# Fitting a minibinder around an arginine on a DUF721 helix

An arginine stands out from one helix of the target, a DUF721 domain-containing protein from Gammaproteobacteria. With acidic residues and nonpolar side chains for neighbors, it offers a binder both a charged tip to pair with and a greasy stem to lean against. Our binder is a helical miniprotein of 94 residues.

Target sequence: MASKELKNLLNSSACSDLGDIVRRARDMGELTHIVSDALPGEYAGAIVAANLREDGDLVIIAASSAWASRLRYETEVMLAAARDVGLSPVACRVRVTQS

Starting binder: SSKEEEEVREKAVNILSDFLGDKEYIRKILDKMYEKLKKELPEVYELLYIFVLLIRVSLSRVGLPPKTVEKFLKIEKILEKKAKKRRKELGLPQ

Here is the predicted structure of the unmutated complex.
Amino acid sequence: MASKELKNLLNSSACSDLGDIVRRARDMGELTHIVSDALPGEYAGAIVAANLREDGDLVIIAASSAWASRLRYETEVMLAAARDVGLSPVACRVRVTQS
Amino acid sequence: SSKEEEEVREKAVNILSDFLGDKEYIRKILDKMYEKLKKELPEVYELLYIFVLLIRVSLSRVGLPPKTVEKFLKIEKILEKKAKKRRKELGLPQ
């Protein structure tokens, strides 16, 4: 594919369909930042993603199994962080990313 | 092949939904995007390459985890190679 044709496709209606997914990724990134900042500095890099699901679960994706085990002791801190910005999580669930 | 096409599309859905959740919503959006691209790109390897590339580029603006970027780049590299080979077989410009 020529570079000029790629630029046209980036501006096409097909690419515009991603807008909702892009917005959701941005919102997830903001929540990830908020939750991570509430943790002690030793947890830097421990959280890959934080997402509030429709069922009210604050789902935390940890960078590793070791981090996930440690983060499970911090669920009240993470829930409080989400509540401080106006969200209403009912539970916190920590998992590791699937490969 | 039709099987390879389905595998790449599903892999993109899985990579995104692992972080964003809502797998069926993501599939719905990606399917809509894919069908629009298919109208512009009749050759399947180029279509799949551009499909995955556009996802990665669009989401990189808002920050993707490095492992997620790596997954997309791996798929793109394989598809780009196949697309270039196919264009040579068909006598198309590079």

Every structure and outcome here is computed by a model, with nothing measured in a lab. Mutations are always in the binder, and each mutant is built from and compared with the incumbent, the best design so far.

## The end of helix 1 and its loop

What happens when F19→Y, L20→F, K32→S and K71→F come together? Binder F19 nestles among target M28, V48, A49 and I61, while binder L20 lies against target R24, A25 and M28 and has a backbone hydrogen bond with N51. Binder K32 rests on target D17, and binder K71 hydrogen-bonds to the backbone of target Q98.

Prediction: The set is computed to be strongly unfavorable. The model cannot place this mutant reliably, so there are no new contacts to read, and no single mutation can take the blame.

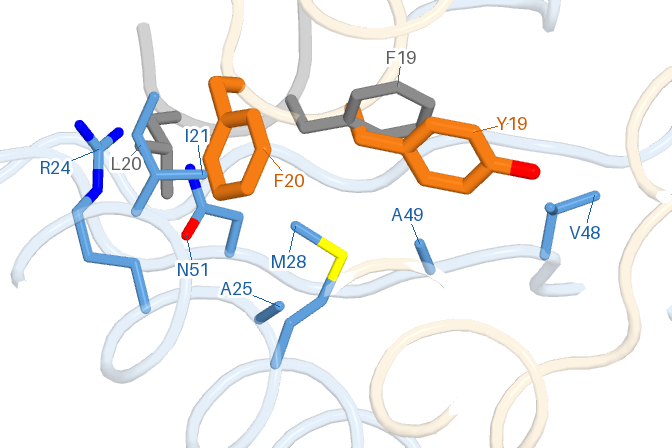
L20→F and F19→Y, with old side chains in gray, new ones in orange and target residues, including R24, M28 and V48, in blue. In every panel, a dashed line is a polar contact in that particular model; some don't hold up in repeat predictions, and the text doesn't count them.

What does F19→Y do alone? It adds a hydroxyl to the ring lodged among target M28, V48, A49 and I61.

Prediction: Tyrosine is expected to reduce affinity. It keeps target M28 and A49 but loses V48 and I61, probably because a polar hydroxyl is hard to accommodate in this nonpolar pocket.

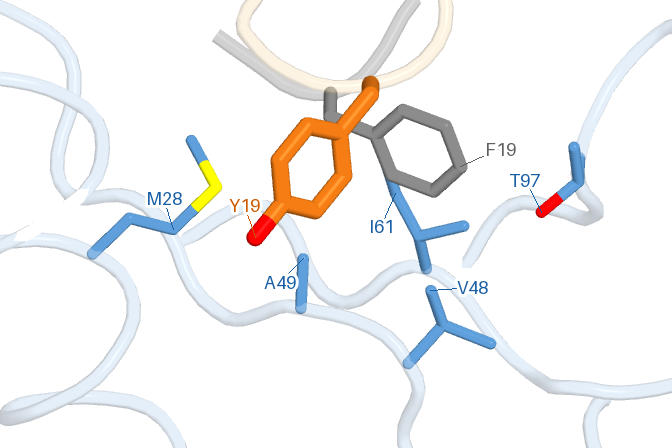
F19→Y with target M28, V48, A49, I61 and T97.

How does G21→N fare in the adjoining loop? The glycine only grazes target N51 and R53.

Prediction: This mutation is computed to be unfavorable. Asparagine grazes the same pair, and binder K32 gains a salt bridge to target D17, so the contacts do not explain the decline. The loop may prefer a backbone shape that glycine adopts more easily.

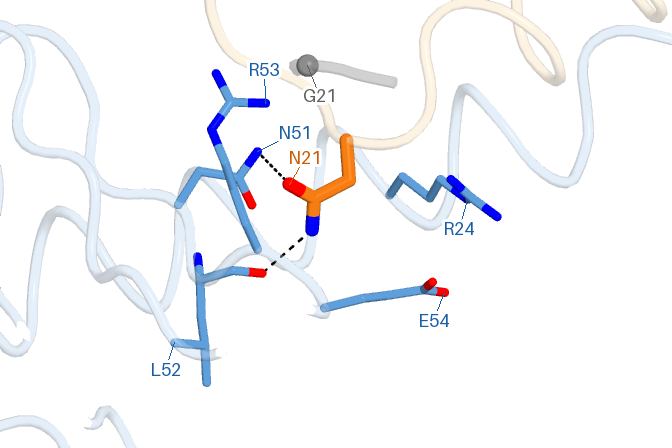
G21→N near target R24, N51, R53 and E54.

## The outskirts of the interface

Does R87→V matter? This arginine in binder helix 4 has no lasting contact with the target.

Prediction: The swap is computed to be neutral and is not kept. Valine makes no lasting contact either, which fits a position outside the interface.

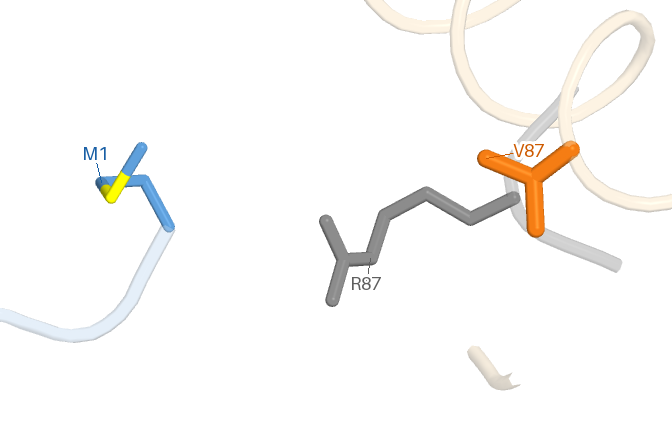
R87→V, shown with target M1.

What about E40→G? This glutamate, late in binder helix 2, also lacks a regular partner on the target.

Prediction: Glycine is expected to reduce affinity sharply, and no dependable complex emerges. Lost contacts cannot account for this. Glycine tends to destabilize helices, so it may loosen the scaffold that presents other side chains.

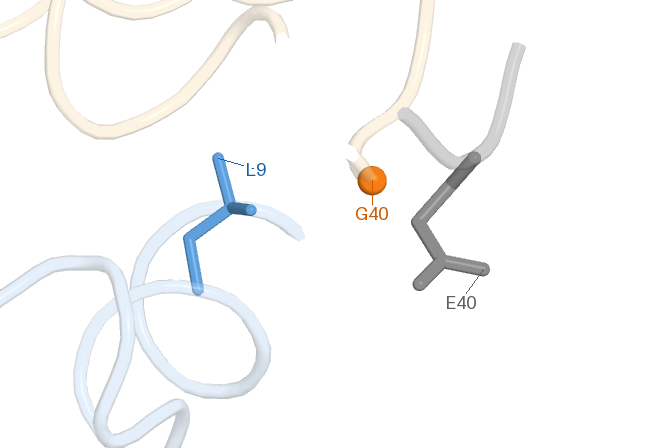
E40→G, shown with target L9.

## Helices 2 and 3 and their neighbors

What follows from Y25→E? The tyrosine, in binder helix 2, lies against target D20 and R24 and hydrogen-bonds to D20.

Prediction: Glutamate is computed to be highly unfavorable, leaving the binder's placement uncertain. A plausible reason is that it gives up the ring's packing while bringing a negative charge close to target D20.

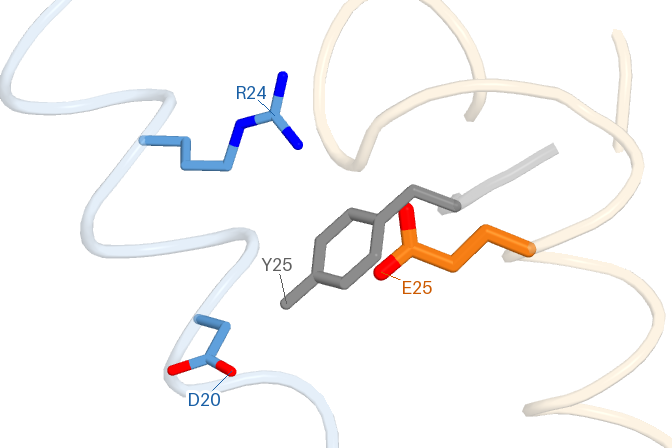
Y25→E overlaid on the earlier design's pose, with target D20 and R24.

How do G21→S, L41→E, I50→E and L54→Q act together? In the binder's loops, G21 skims target N51 and R53, and L41 skims target M1. In binder helix 3, I50 contacts target M1, and L54 contacts target L9 and L10.

Prediction: A large loss of affinity is expected, and the model finds no convincing arrangement. Polar side chains probably suit the target's leucine-rich first helix poorly, though the two loop mutations could also contribute.

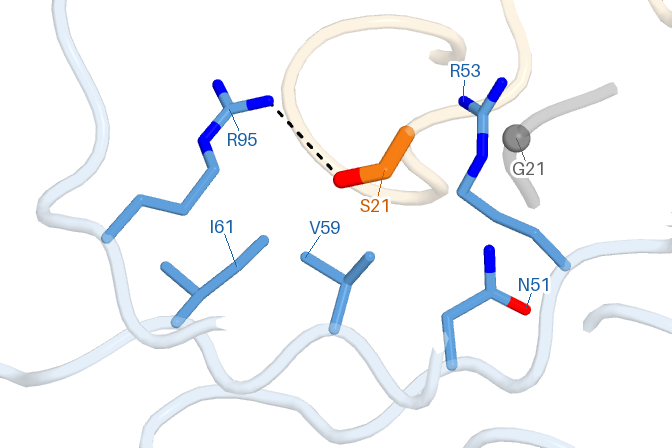
G21→S with target N51, R53, V59, I61 and R95.

Where do D18→V, E46→F, L53→F and I55→M lead? Binder D18 has a salt bridge and a backbone hydrogen bond with target R95, plus a hydrogen bond to T97. Binder E46, L53 and I55 touch target M1, L6 and L18, respectively.

Prediction: The combination is computed to be very unfavorable, with no trustworthy structure to inspect. Valine cannot form the aspartate's salt bridge, and the new side chains may crowd helix 3, but these effects cannot be separated.

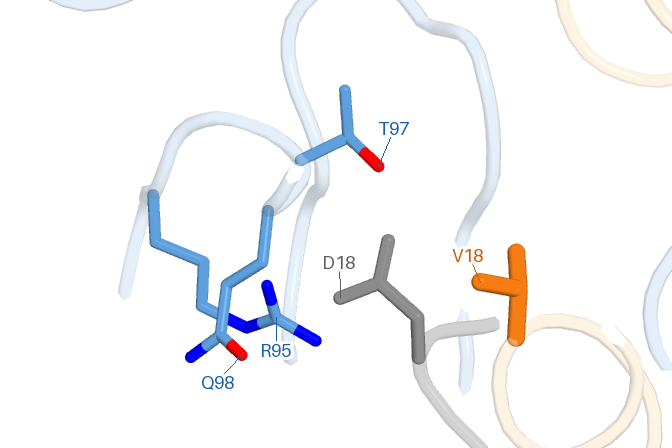
D18→V overlaid on the earlier design's pose, with target R95, T97 and Q98.

What is the effect of D18→Y, F19→S, E40→D and L59→F? Binder D18 pairs with target R95, binder F19 fills the pocket beside target M28, and binder L59 meets target I21 and V22. Binder E40 has no consistent contact.

Prediction: These mutations are expected to reduce affinity greatly, and the binding mode is unresolved. Serine would leave the pocket mostly empty, a reasonable suspect given the sensitivity to tyrosine there, although it is only one of four changes.

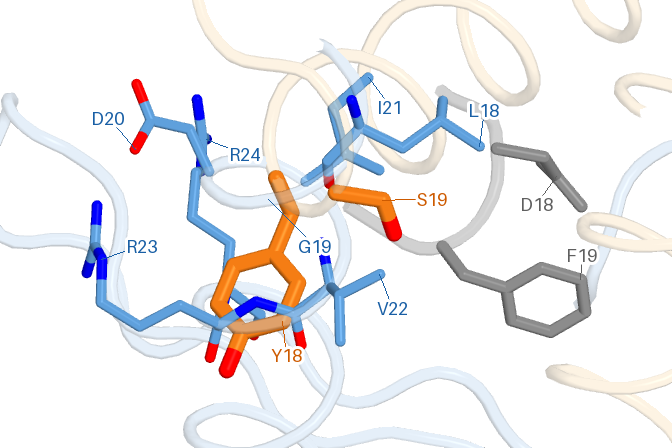
D18→Y and F19→S overlaid on the earlier design's pose, with target residues L18 through R24.

And D22→Y, K32→H, M33→Y and L41→F? Binder D22 forms a salt bridge with target R24 while sitting near the like-charged E54. Binder K32 touches target D17, binder M33 covers target A14 and L18, and binder L41 just reaches target M1.

Prediction: This mutant is computed to be far less favorable and cannot be positioned with confidence. Losing the salt bridge or forcing a rigid ring into the methionine's space could be responsible. The starting design remains the incumbent.

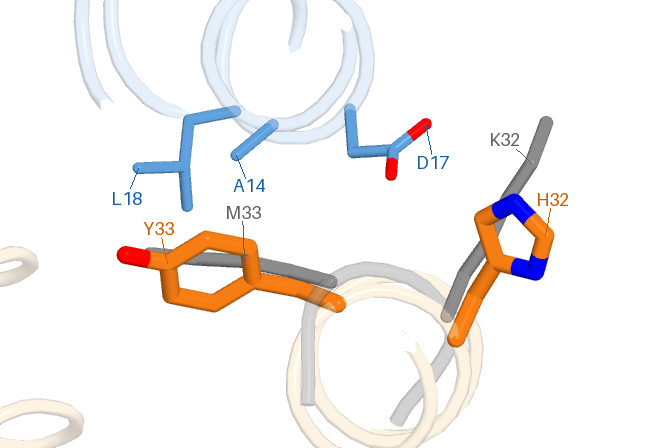
M33→Y and K32→H with target A14, D17 and L18.

What does K32→S do by itself? It shortens the side chain that rests against target D17.

Prediction: Affinity is expected to stay about the same, and the incumbent stands. Serine hydrogen-bonds to target D17, and binder M33 gains a backbone hydrogen bond to that residue, perhaps offsetting the lost packing.

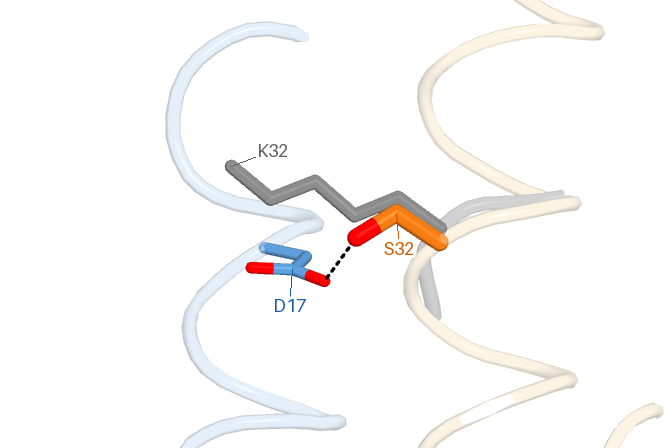
K32→S beside target D17.

## Around the arginine-bearing helix

How does the interface respond to L64→A? The leucine sits in the loop after binder helix 3 and makes no persistent target contact.

Prediction: Alanine is expected to enhance affinity substantially, and this mutant becomes the incumbent. Binder A64 now sits against target A25. Binder L16 gains contact with target I21, and binder F19 and L20 gain backbone hydrogen bonds to target R53. In exchange, binder L20 loses its bond to target N51, and binder L59 leaves target I21 and V22. The smaller side chain probably lets the loop approach the helix and the whole interface resettle.

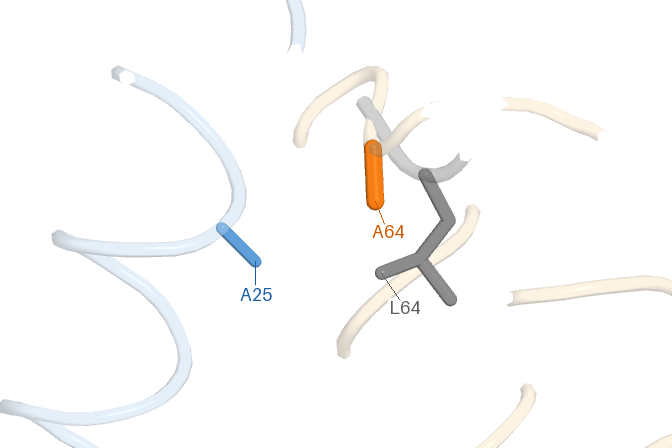
L64→A with target A25, the old binder overlaid on the new pose.

What comes of adding D18→Y, Y25→I, M33→L and L59→F? In this incumbent, binder D18 engages target R95 and Q98, and binder Y25 hydrogen-bonds to target D20 and leans on R24. Binder M33 covers target A14 and L18, while binder L59 only brushes target A25.

Prediction: The result is computed to be strongly unfavorable, with no reliable bound structure. Removing the salt bridge at binder position 18 and the hydrogen bond at 25 may matter, but neither loss is isolated here.

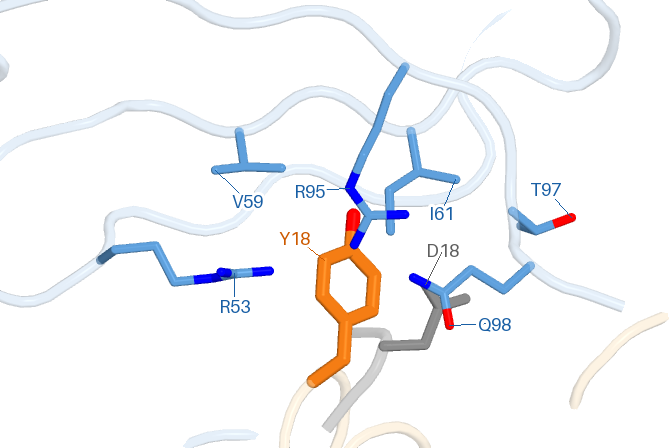
D18→Y overlaid on the earlier design's pose, near target R53, R95, T97 and Q98.

What comes of Y25→R, K32→S, L41→F and G63→K? Binder Y25 contacts target D20 and R24, and binder K32 touches target D17. In the binder's loops, L41 now has no regular partner, and G63 grazes target G29.

Prediction: The set is computed to be favorable, and all four mutations join A64 in the incumbent. Binder R25 forms salt bridges with target D20 and E54, despite the nearby positive charge of target R24. Binder S32 hydrogen-bonds to target D17, binder F41 reaches target L9, and binder K63 still only grazes target G29.

Elsewhere, binder L20 regains its backbone hydrogen bond to target N51, binder G21 adds one to target R24, and binder I29 meets target D20. Charge matching at binder position 25 would fit both this result and the earlier glutamate. Still, the new phenylalanine contact could matter too, and only K32→S, neutral in the starting design, has been tried alone.

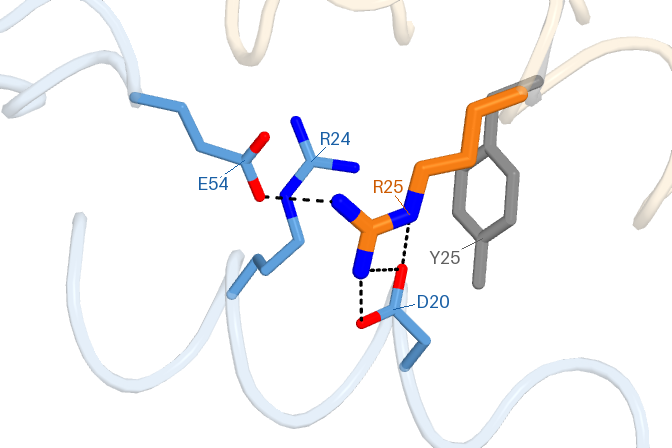
Y25→R with target D20, R24 and E54.

## Contacts at target M28 and A14

Does T68→L make a difference? The threonine, near the start of binder helix 4, makes only glancing contact with target M28.

Prediction: Leucine is expected to enhance affinity and is carried forward. Its contact with target M28 remains marginal, and binder I29 loses target D20, so the contacts offer no clear explanation. Leucine's greater preference for helices may steady this segment.

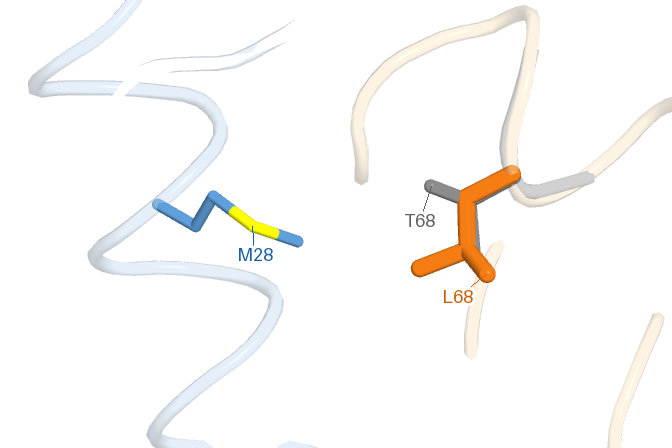
T68→L beside target M28.

How does L37→M compare? The leucine in binder helix 2 sits against target A14.

Prediction: Computed affinity is essentially unchanged, and the mutation is not adopted. Methionine only brushes target A14 and binder K36 loses its packing against target S13, while binder R61 picks up target L10. These small shifts may cancel.

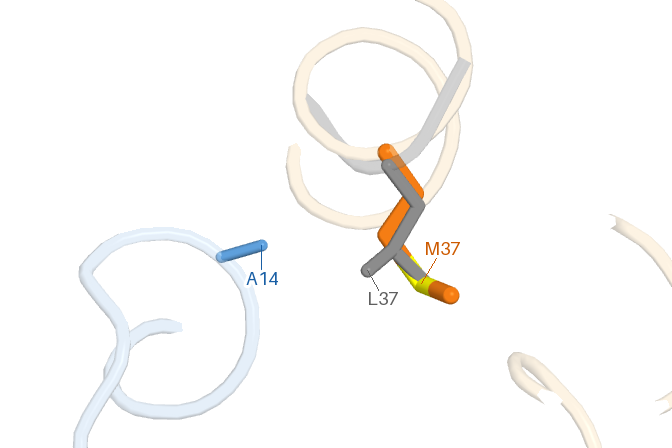
L37→M beside target A14.

## The whole interface

The best design overall carries Y25→R, K32→S, L41→F, G63→K, L64→A and T68→L. It is computed to be far more favorable than the start, and its interface is predicted with confidence.

Final binder: SSKEEEEVREKAVNILSDFLGDKERIRKILDSMYEKLKKEFPEVYELLYIFVLLIRVSLSRVKAPPKLVEKFLKIEKILEKKAKKRRKELGLPQ

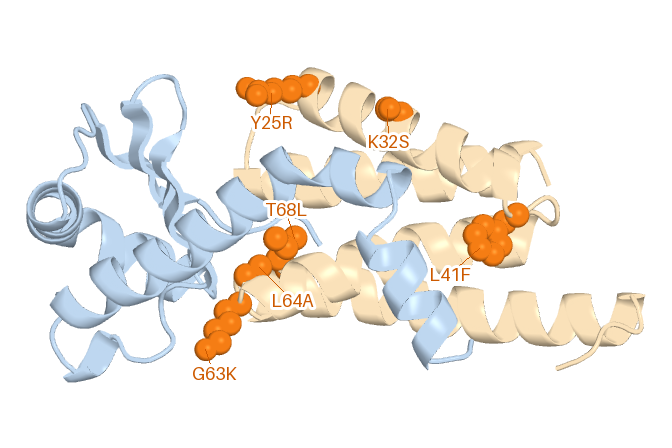
The final complex, with the target in pale blue, the binder in pale orange and side chains that differ from the start as orange spheres.

Against this target, the predictions favor phenylalanine at binder position 19, filling the pocket of target M28, V48, A49 and I61. Next to it, binder L20 and G21 supply backbone hydrogen bonds, binder D22 pairs with target R24, and binder D18 reaches target Q98. Arginine at binder position 25 complements target D20 and E54, though its support comes from a combined mutant.

Along the target's helices, the favored surface is mostly nonpolar. Binder I26, I29, M33 and I55 cover target L18 and I21, while binder F41, I50, L53, L54 and V57 meet target L6, L9 and L10. Binder S32 and K36 give target D17 polar partners. The clearest single-mutation gains favor a small alanine at binder position 64, facing target A25, and leucine at 68.

In the binder, the predictions argue against a hydroxyl on the ring at 19, asparagine at 21, a negative charge at 25 and glycine within the helix at 40. More tentatively, since the evidence comes from grouped mutations, they discourage polar residues at 50 and 54 and removal of the aspartates at 18 and 22.